Substitutions in a nanobody designed against phosphoribosyl-AMP cyclohydrolase

The target is phosphoribosyl-AMP cyclohydrolase: MNKLSDYITFNSDGLVPVIAQEYKSNIVLMLAYASKEALDYTVETGKATYFSRSRNKIWCKGEESGNYQQIVDIRIDCDNDTVLYIVKLMGLKAACHTGHKSCFYTSYKENSLIENDKKLYFSPEDVYKK

The starting nanobody, numbered sequentially along its chain, is: EVQLLESGGGEVQPGGSLRLSCAASGFEVLYNVMSWYRQAPGKQREWVSTILVLGFTKYAESVKGRFTISRDNAKNTLYLQMSSLRAEDTAVYYCAKLEYKFSSLGPKVGSWGQGTLVTVKP

Predicted starting complex, target first:
Amino acid sequence: MNKLSDYITFNSDGLVPVIAQEYKSNIVLMLAYASKEALDYTVETGKATYFSRSRNKIWCKGEESGNYQQIVDIRIDCDNDTVLYIVKLMGLKAACHTGHKSCFYTSYKENSLIENDKKLYFSPEDVYKK
Amino acid sequence: EVQLLESGGGEVQPGGSLRLSCAASGFEVLYNVMSWYRQAPGKQREWVSTILVLGFTKYAESVKGRFTISRDNAKNTLYLQMSSLRAEDTAVYYCAKLEYKFSSLGPKVGSWGQGTLVTVKP
């Protein structure tokens, strides 16, 4: 059996941390978690899929909105307990539910938190409010 | 606009070979799950082969070892190399771009090509 998930050392909750990084720019976009099923679905579909700890189920990020993360490559760290998704951002090209490209849009500088990226690719109110 | 244009079909003797091509536009073949299907006269369209985004390939049991799916990113083209052809391989062959939705039962075809006829002569 040669599934990606067969090589992974999952934590005690059956999850592995997953970093998403933008193809070519190398911008770190987000960190989330994946189950065995989420990794298998990612390989099958080419769409980054995670496990939502708050909703206790797998989640193909952006599938319904069209703002999904298209897989270019999947890498595993040296002890097989962290996964890296190299992705192209599709649709509105933002990885964060706040509308930012990256969830890491805040810097710690001079004893303060300062927003380092103010660009919004969409308004969360326009996308999520129904 | 997504377009899929198959070519390379024709008549061939049993045991012969053909290479089918599917030129794609409106999307990148490299980053999408792509498949070949076929439909013999009077039969339902059946799955033949799939190539996943990361390059893993899958084959129907009836063609395993005889057919090879591949792609050329530079030409944005999907291929099906067919060898050791048999009379039962006679069909119209279709290129397909697959779509996955988590809420549905597995993949479905999002776009079809128009097909190319392969005839294996007696």

Nothing here is measured in the laboratory: every structure is a prediction, and every effect is judged by computation.

(1) The CDR3 substitution p.Phe102Val raises predicted affinity and is carried forward. Valine keeps phenylalanine's backbone hydrogen bonds to target Tyr41 and Glu63 and its packing against target Tyr41 and Ile58, and also rests against Glu63. The smaller side chain may fit more easily, enough to offset losses elsewhere: binder Glu28 gives up its salt bridge to target Lys88, and binder Tyr31 its backbone hydrogen bond to target Gln70 and contact with Val72.

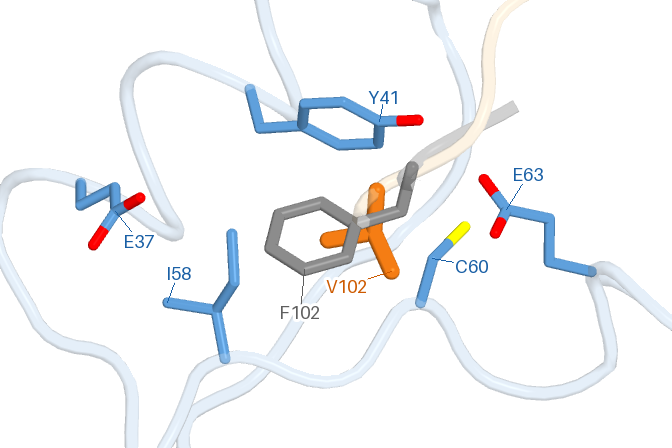
Binder p.Phe102Val, with the old side chain gray, the new one orange, and target residues including Tyr41, Ile58 and Glu63 blue. Each close-up shows one of several predicted models, with close polar atoms joined by dashes; a bond that most other predictions lack is treated as absent in the text.

(2) With p.Leu54Val in CDR2, predicted affinity falls steeply, and the current lead stands. Leucine lies against target Ile71 and Ile74, both nonpolar strand residues. Valine may be too short to reach them, although this variant cannot be placed reliably on the target.

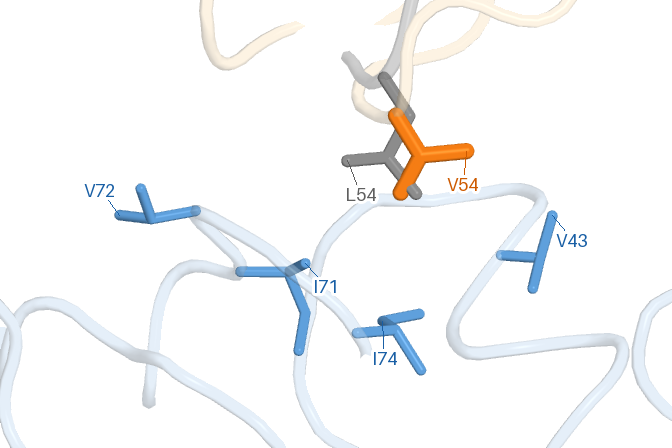
Binder p.Leu54Val beside target Val43, Ile71, Val72 and Ile74.

(3) In CDR3, p.Tyr100Asn is strongly disfavored by the calculation and is dropped. Tyrosine hydrogen-bonds to target Glu44 and covers both Glu44 and Thr45 on a helix. No dependable complex is modelled with asparagine, which can form hydrogen bonds but presumably lacks the necessary reach and ring surface.

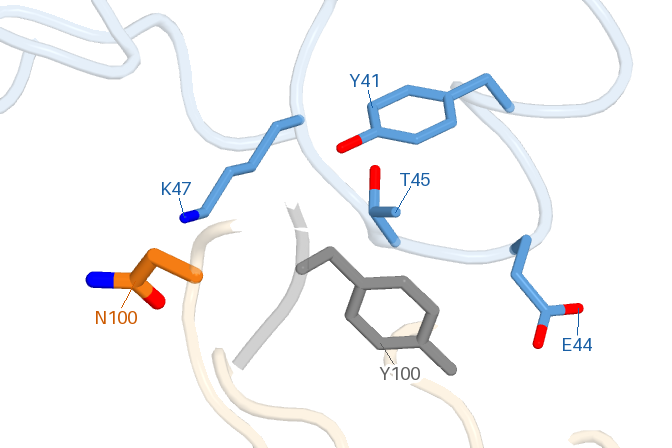
Binder p.Tyr100Asn, overlaid on the current lead's pose, with target Tyr41, Glu44, Thr45 and Lys47.

(4) Combining p.Tyr31Arg in CDR1 with p.Lys101His in CDR3 gives a far poorer predicted binder, and neither is kept. In the current lead, Tyr31 rests on target Gln70 and Lys88, while binder Lys101 makes a backbone hydrogen bond to target Tyr41. Arginine could be repelled by target Lys88, but the variant's placement is uncertain and the two effects cannot be separated.

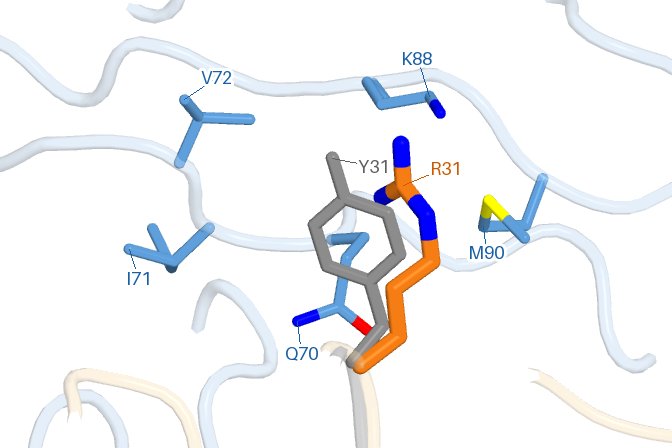
Binder p.Tyr31Arg, overlaid on the current lead's pose, near target Gln70, Val72 and Lys88.

(5) The CDR3 substitution p.Val102Ser leaves predicted affinity essentially unchanged, so valine stays. Serine preserves the backbone hydrogen bonds and the contacts with target Tyr41 and Ile58, and trades packing against target Glu63 for a hydrogen bond to it. Since serine matches valine, which outperforms phenylalanine, compactness seems to matter more here than hydrophobicity.

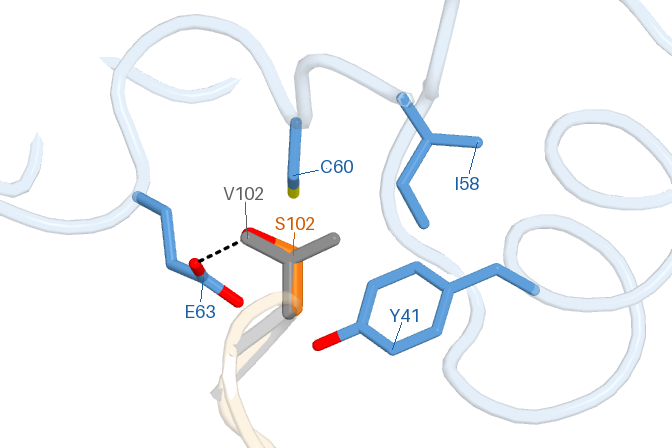
Binder p.Val102Ser among target Tyr41, Ile58, Cys60 and Glu63.

(6) The single CDR1 substitution p.Tyr31Asn sharply lowers predicted affinity and is set aside. Tyrosine's broad ring lies against target Gln70 and Lys88, a surface that a short amide probably cannot cover. The variant has no trustworthy pose from which to read new contacts.

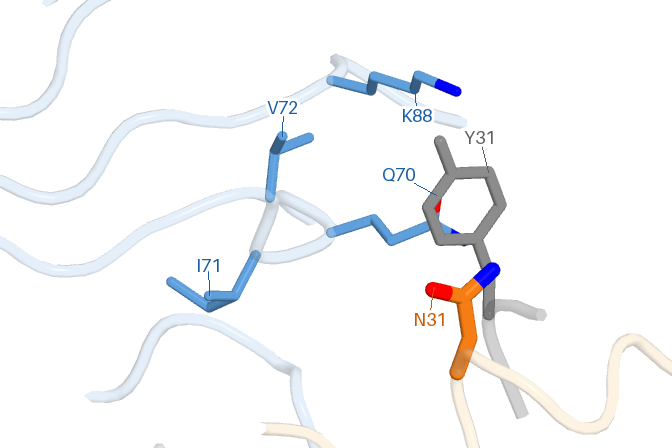
Binder p.Tyr31Asn with target Gln70, Ile71, Val72 and Lys88.

(7) Introducing p.Leu105Pro into CDR3 yields a better predicted binder, which becomes the current lead. Neither leucine nor proline touches the target consistently, but binder Val102 gains contact with target Cys60. Proline restricts backbone rotation, so it may act indirectly by holding the loop in a suitable shape.

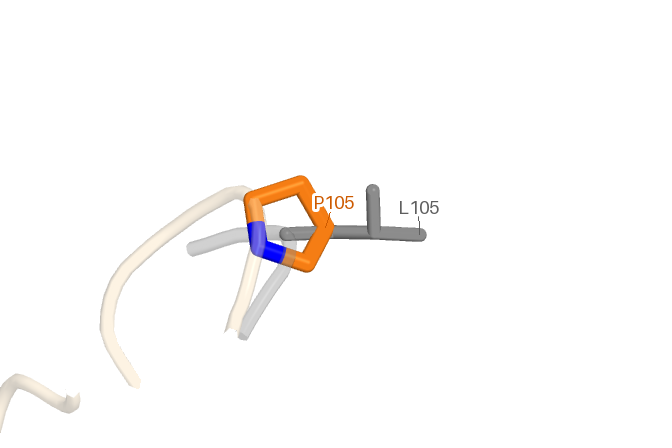
Binder p.Leu105Pro, with no target residue near enough to draw.

(8) The CDR1 pair p.Tyr31His and p.Val33Tyr is heavily disfavored by the calculation, leaving the current lead in place. Binder Tyr31 normally meets target Gln70 and Lys88, and binder Val33 meets target Thr45. Histidine offers a smaller ring, and tyrosine might crowd Thr45, but without a reliable pose or separate substitutions both explanations remain conjecture.

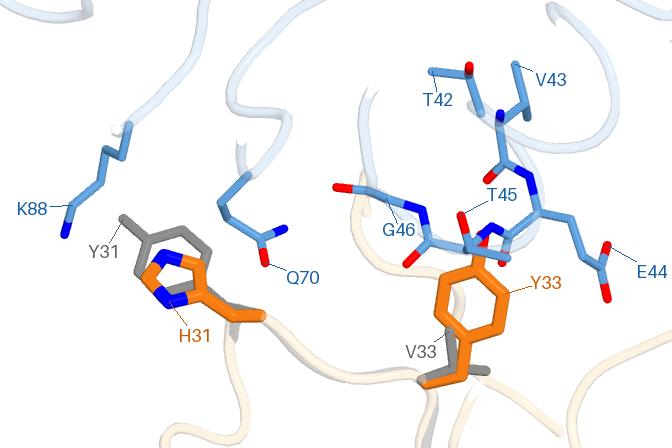
Binder p.Tyr31His and p.Val33Tyr, overlaid on the current lead's pose, near target Glu44, Thr45, Gln70 and Lys88.

(9) When p.Tyr31Leu in CDR1 accompanies p.Leu52Lys in CDR2, predicted affinity falls, and both are discarded. Binder Leu31 still touches target Gln70 and adds a backbone hydrogen bond to it, but no longer reaches target Lys88. Binder Lys52 keeps leucine's contact with target Glu44 and forms a salt bridge to it, while binder Lys58 loses its own. The new charge thus appears to replace an ion pair rather than add one, though either substitution could cause the decline.

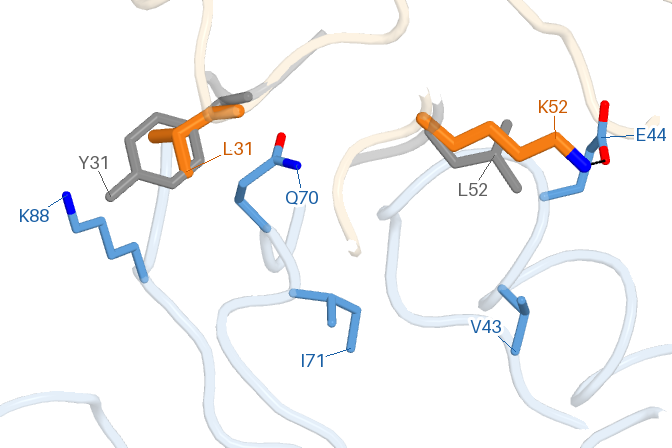
Binder p.Tyr31Leu and p.Leu52Lys near target Glu44, Gln70 and Lys88.

(10) The CDR3 variant p.Tyr100Arg is a much poorer predicted binder and is not retained. In the current lead, tyrosine lies across target Tyr41, Glu44 and Thr45 and hydrogen-bonds to Glu44. Arginine could in principle pair with that glutamate, yet no convincing complex emerges. Together with the asparagine result, this suggests that polar groups alone cannot stand in for the ring.

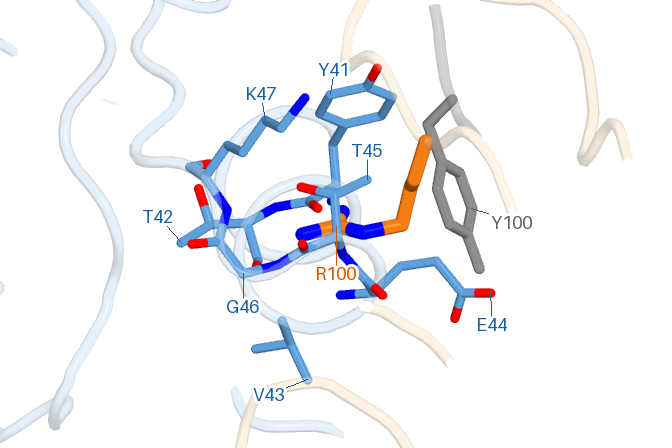
Binder p.Tyr100Arg, overlaid on the current lead's pose, beside target Tyr41, Glu44 and Thr45.

(11) Together, p.Phe56Ile and p.Lys58Arg in CDR2 are favored by the calculation, and both enter the current lead. Isoleucine only grazes target Val43, against which phenylalanine packs, while arginine maintains the salt bridge to target Glu44. Binder Tyr31 regains contact with target Val72, and binder Val102 loses target Cys60. Arginine's guanidinium group may suit the carboxylate better, but neither substitution can be credited alone.

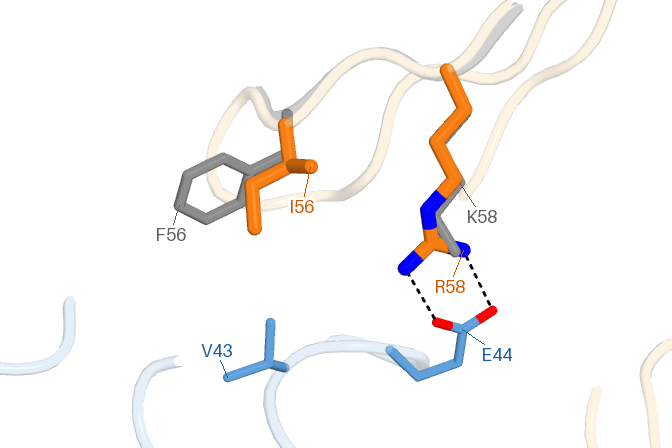
Binder p.Phe56Ile and p.Lys58Arg with target Val43 and Glu44.

(12) With p.Lys108Ile in CDR3, predicted affinity holds about level, and lysine remains. Neither side chain has a persistent target partner, which may explain why removing the charge matters little. A new contact between binder Leu52 and target Val43 brings no evident benefit.

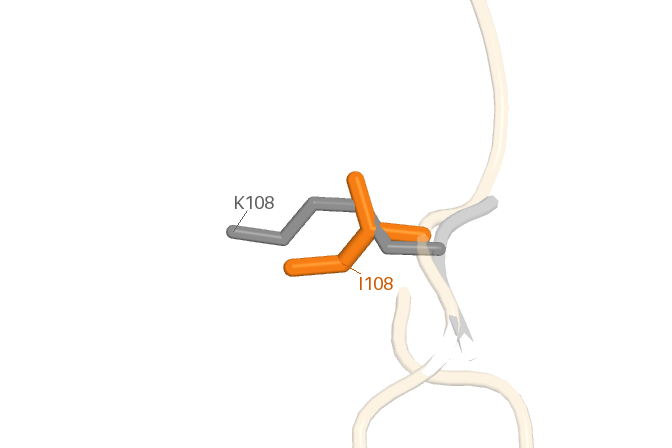
Binder p.Lys108Ile, with no target residue within drawing distance.

(13) The CDR3 substitution p.Ser104Leu is about neutral in the calculation and is not adopted. Neither serine nor leucine steadily engages the target, so the added nonpolar surface apparently finds nothing to cover.

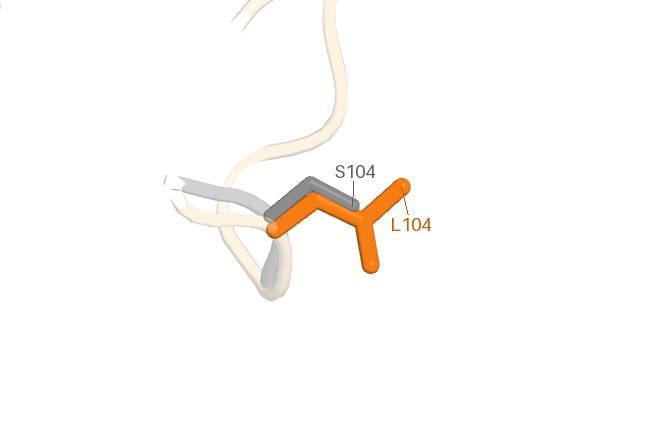
Binder p.Ser104Leu, with no target residue close enough to show.

(14) Pairing p.Tyr31Phe in CDR1 with p.Val102Phe in CDR3 makes predicted affinity fall markedly, and the current lead is unchanged. Binder Phe31 retains packing against target Gln70, Val72 and Lys88 but lacks the backbone hydrogen bond to Gln70. Binder Phe102 keeps its backbone bonds but stops packing against target Glu63. Nearby, binder Lys101 loses its backbone hydrogen bond to target Tyr41, and binder Tyr100 gains one to target Lys47. Variant 1 suggests that bulk at position 102 contributes, though its share here is unknown.

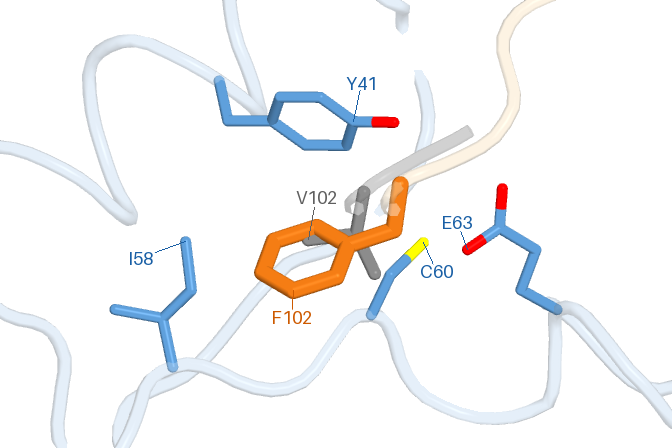
Binder p.Val102Phe among target Tyr41, Ile58, Cys60 and Glu63.

(15) A variant carrying p.Tyr31Phe and p.Val33Ile in CDR1 is a far poorer predicted binder and is not kept. Both positions preserve their contacts, which therefore do not explain the result. Elsewhere, binder Leu54, Lys101 and Val102 gain packing against target Val43, Glu63 and Cys60, respectively. However, binder Tyr100 loses its hydrogen bond to target Glu44, and binder Lys101 and Val102 lose their backbone bonds to target Tyr41. These polar losses may outweigh the extra packing, with either substitution or both responsible.

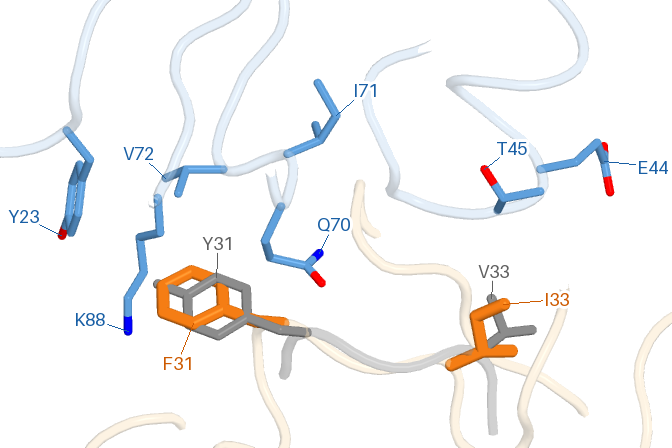
Binder p.Tyr31Phe and p.Val33Ile near target Thr45, Gln70, Val72 and Lys88.

The best design overall is variant 11, which carries p.Phe56Ile, p.Lys58Arg, p.Phe102Val and p.Leu105Pro. It is a far better predicted binder than the starting nanobody, and its interface is modelled with confidence.

Its sequence is: EVQLLESGGGEVQPGGSLRLSCAASGFEVLYNVMSWYRQAPGKQREWVSTILVLGITRYAESVKGRFTISRDNAKNTLYLQMSSLRAEDTAVYYCAKLEYKVSSPGPKVGSWGQGTLVTVKP

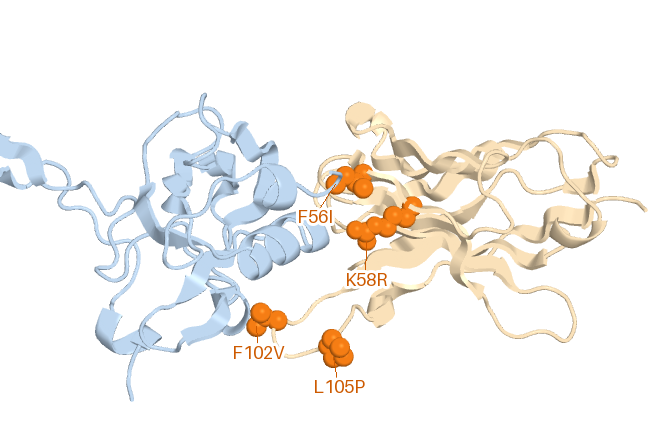
The whole final complex, with the target pale blue, the binder pale orange, and side chains that differ from the start as orange spheres.

Against this target, the predictions favor tyrosine at two binder positions. Tyr31 covers target Gln70, Val72 and Lys88, while Tyr100 lies on target Glu44 and Thr45 and hydrogen-bonds to Glu44. They also favor leucine at binder position 54, reaching target Ile71 and Ile74, and a compact valine or serine at 102, with backbone hydrogen bonds to target Tyr41 and Glu63. Binder Arg58, paired with target Glu44, is favored in combination with Ile56, and binder Pro105 seems to help indirectly. Binder Glu28, Val33, Val53 and Lys101 complete the modelled interface at target Lys88, Thr45, Gly46 and Tyr41, respectively, although none is varied alone.

The predictions argue against shortening binder Leu54, replacing either tyrosine with a nonaromatic polar residue, or restoring phenylalanine at 102. Every variant that alters Tyr31 fares worse, though only asparagine is tested in isolation. Added hydrophobicity at binder positions 104 and 108, away from the contact surface, offers no predicted advantage.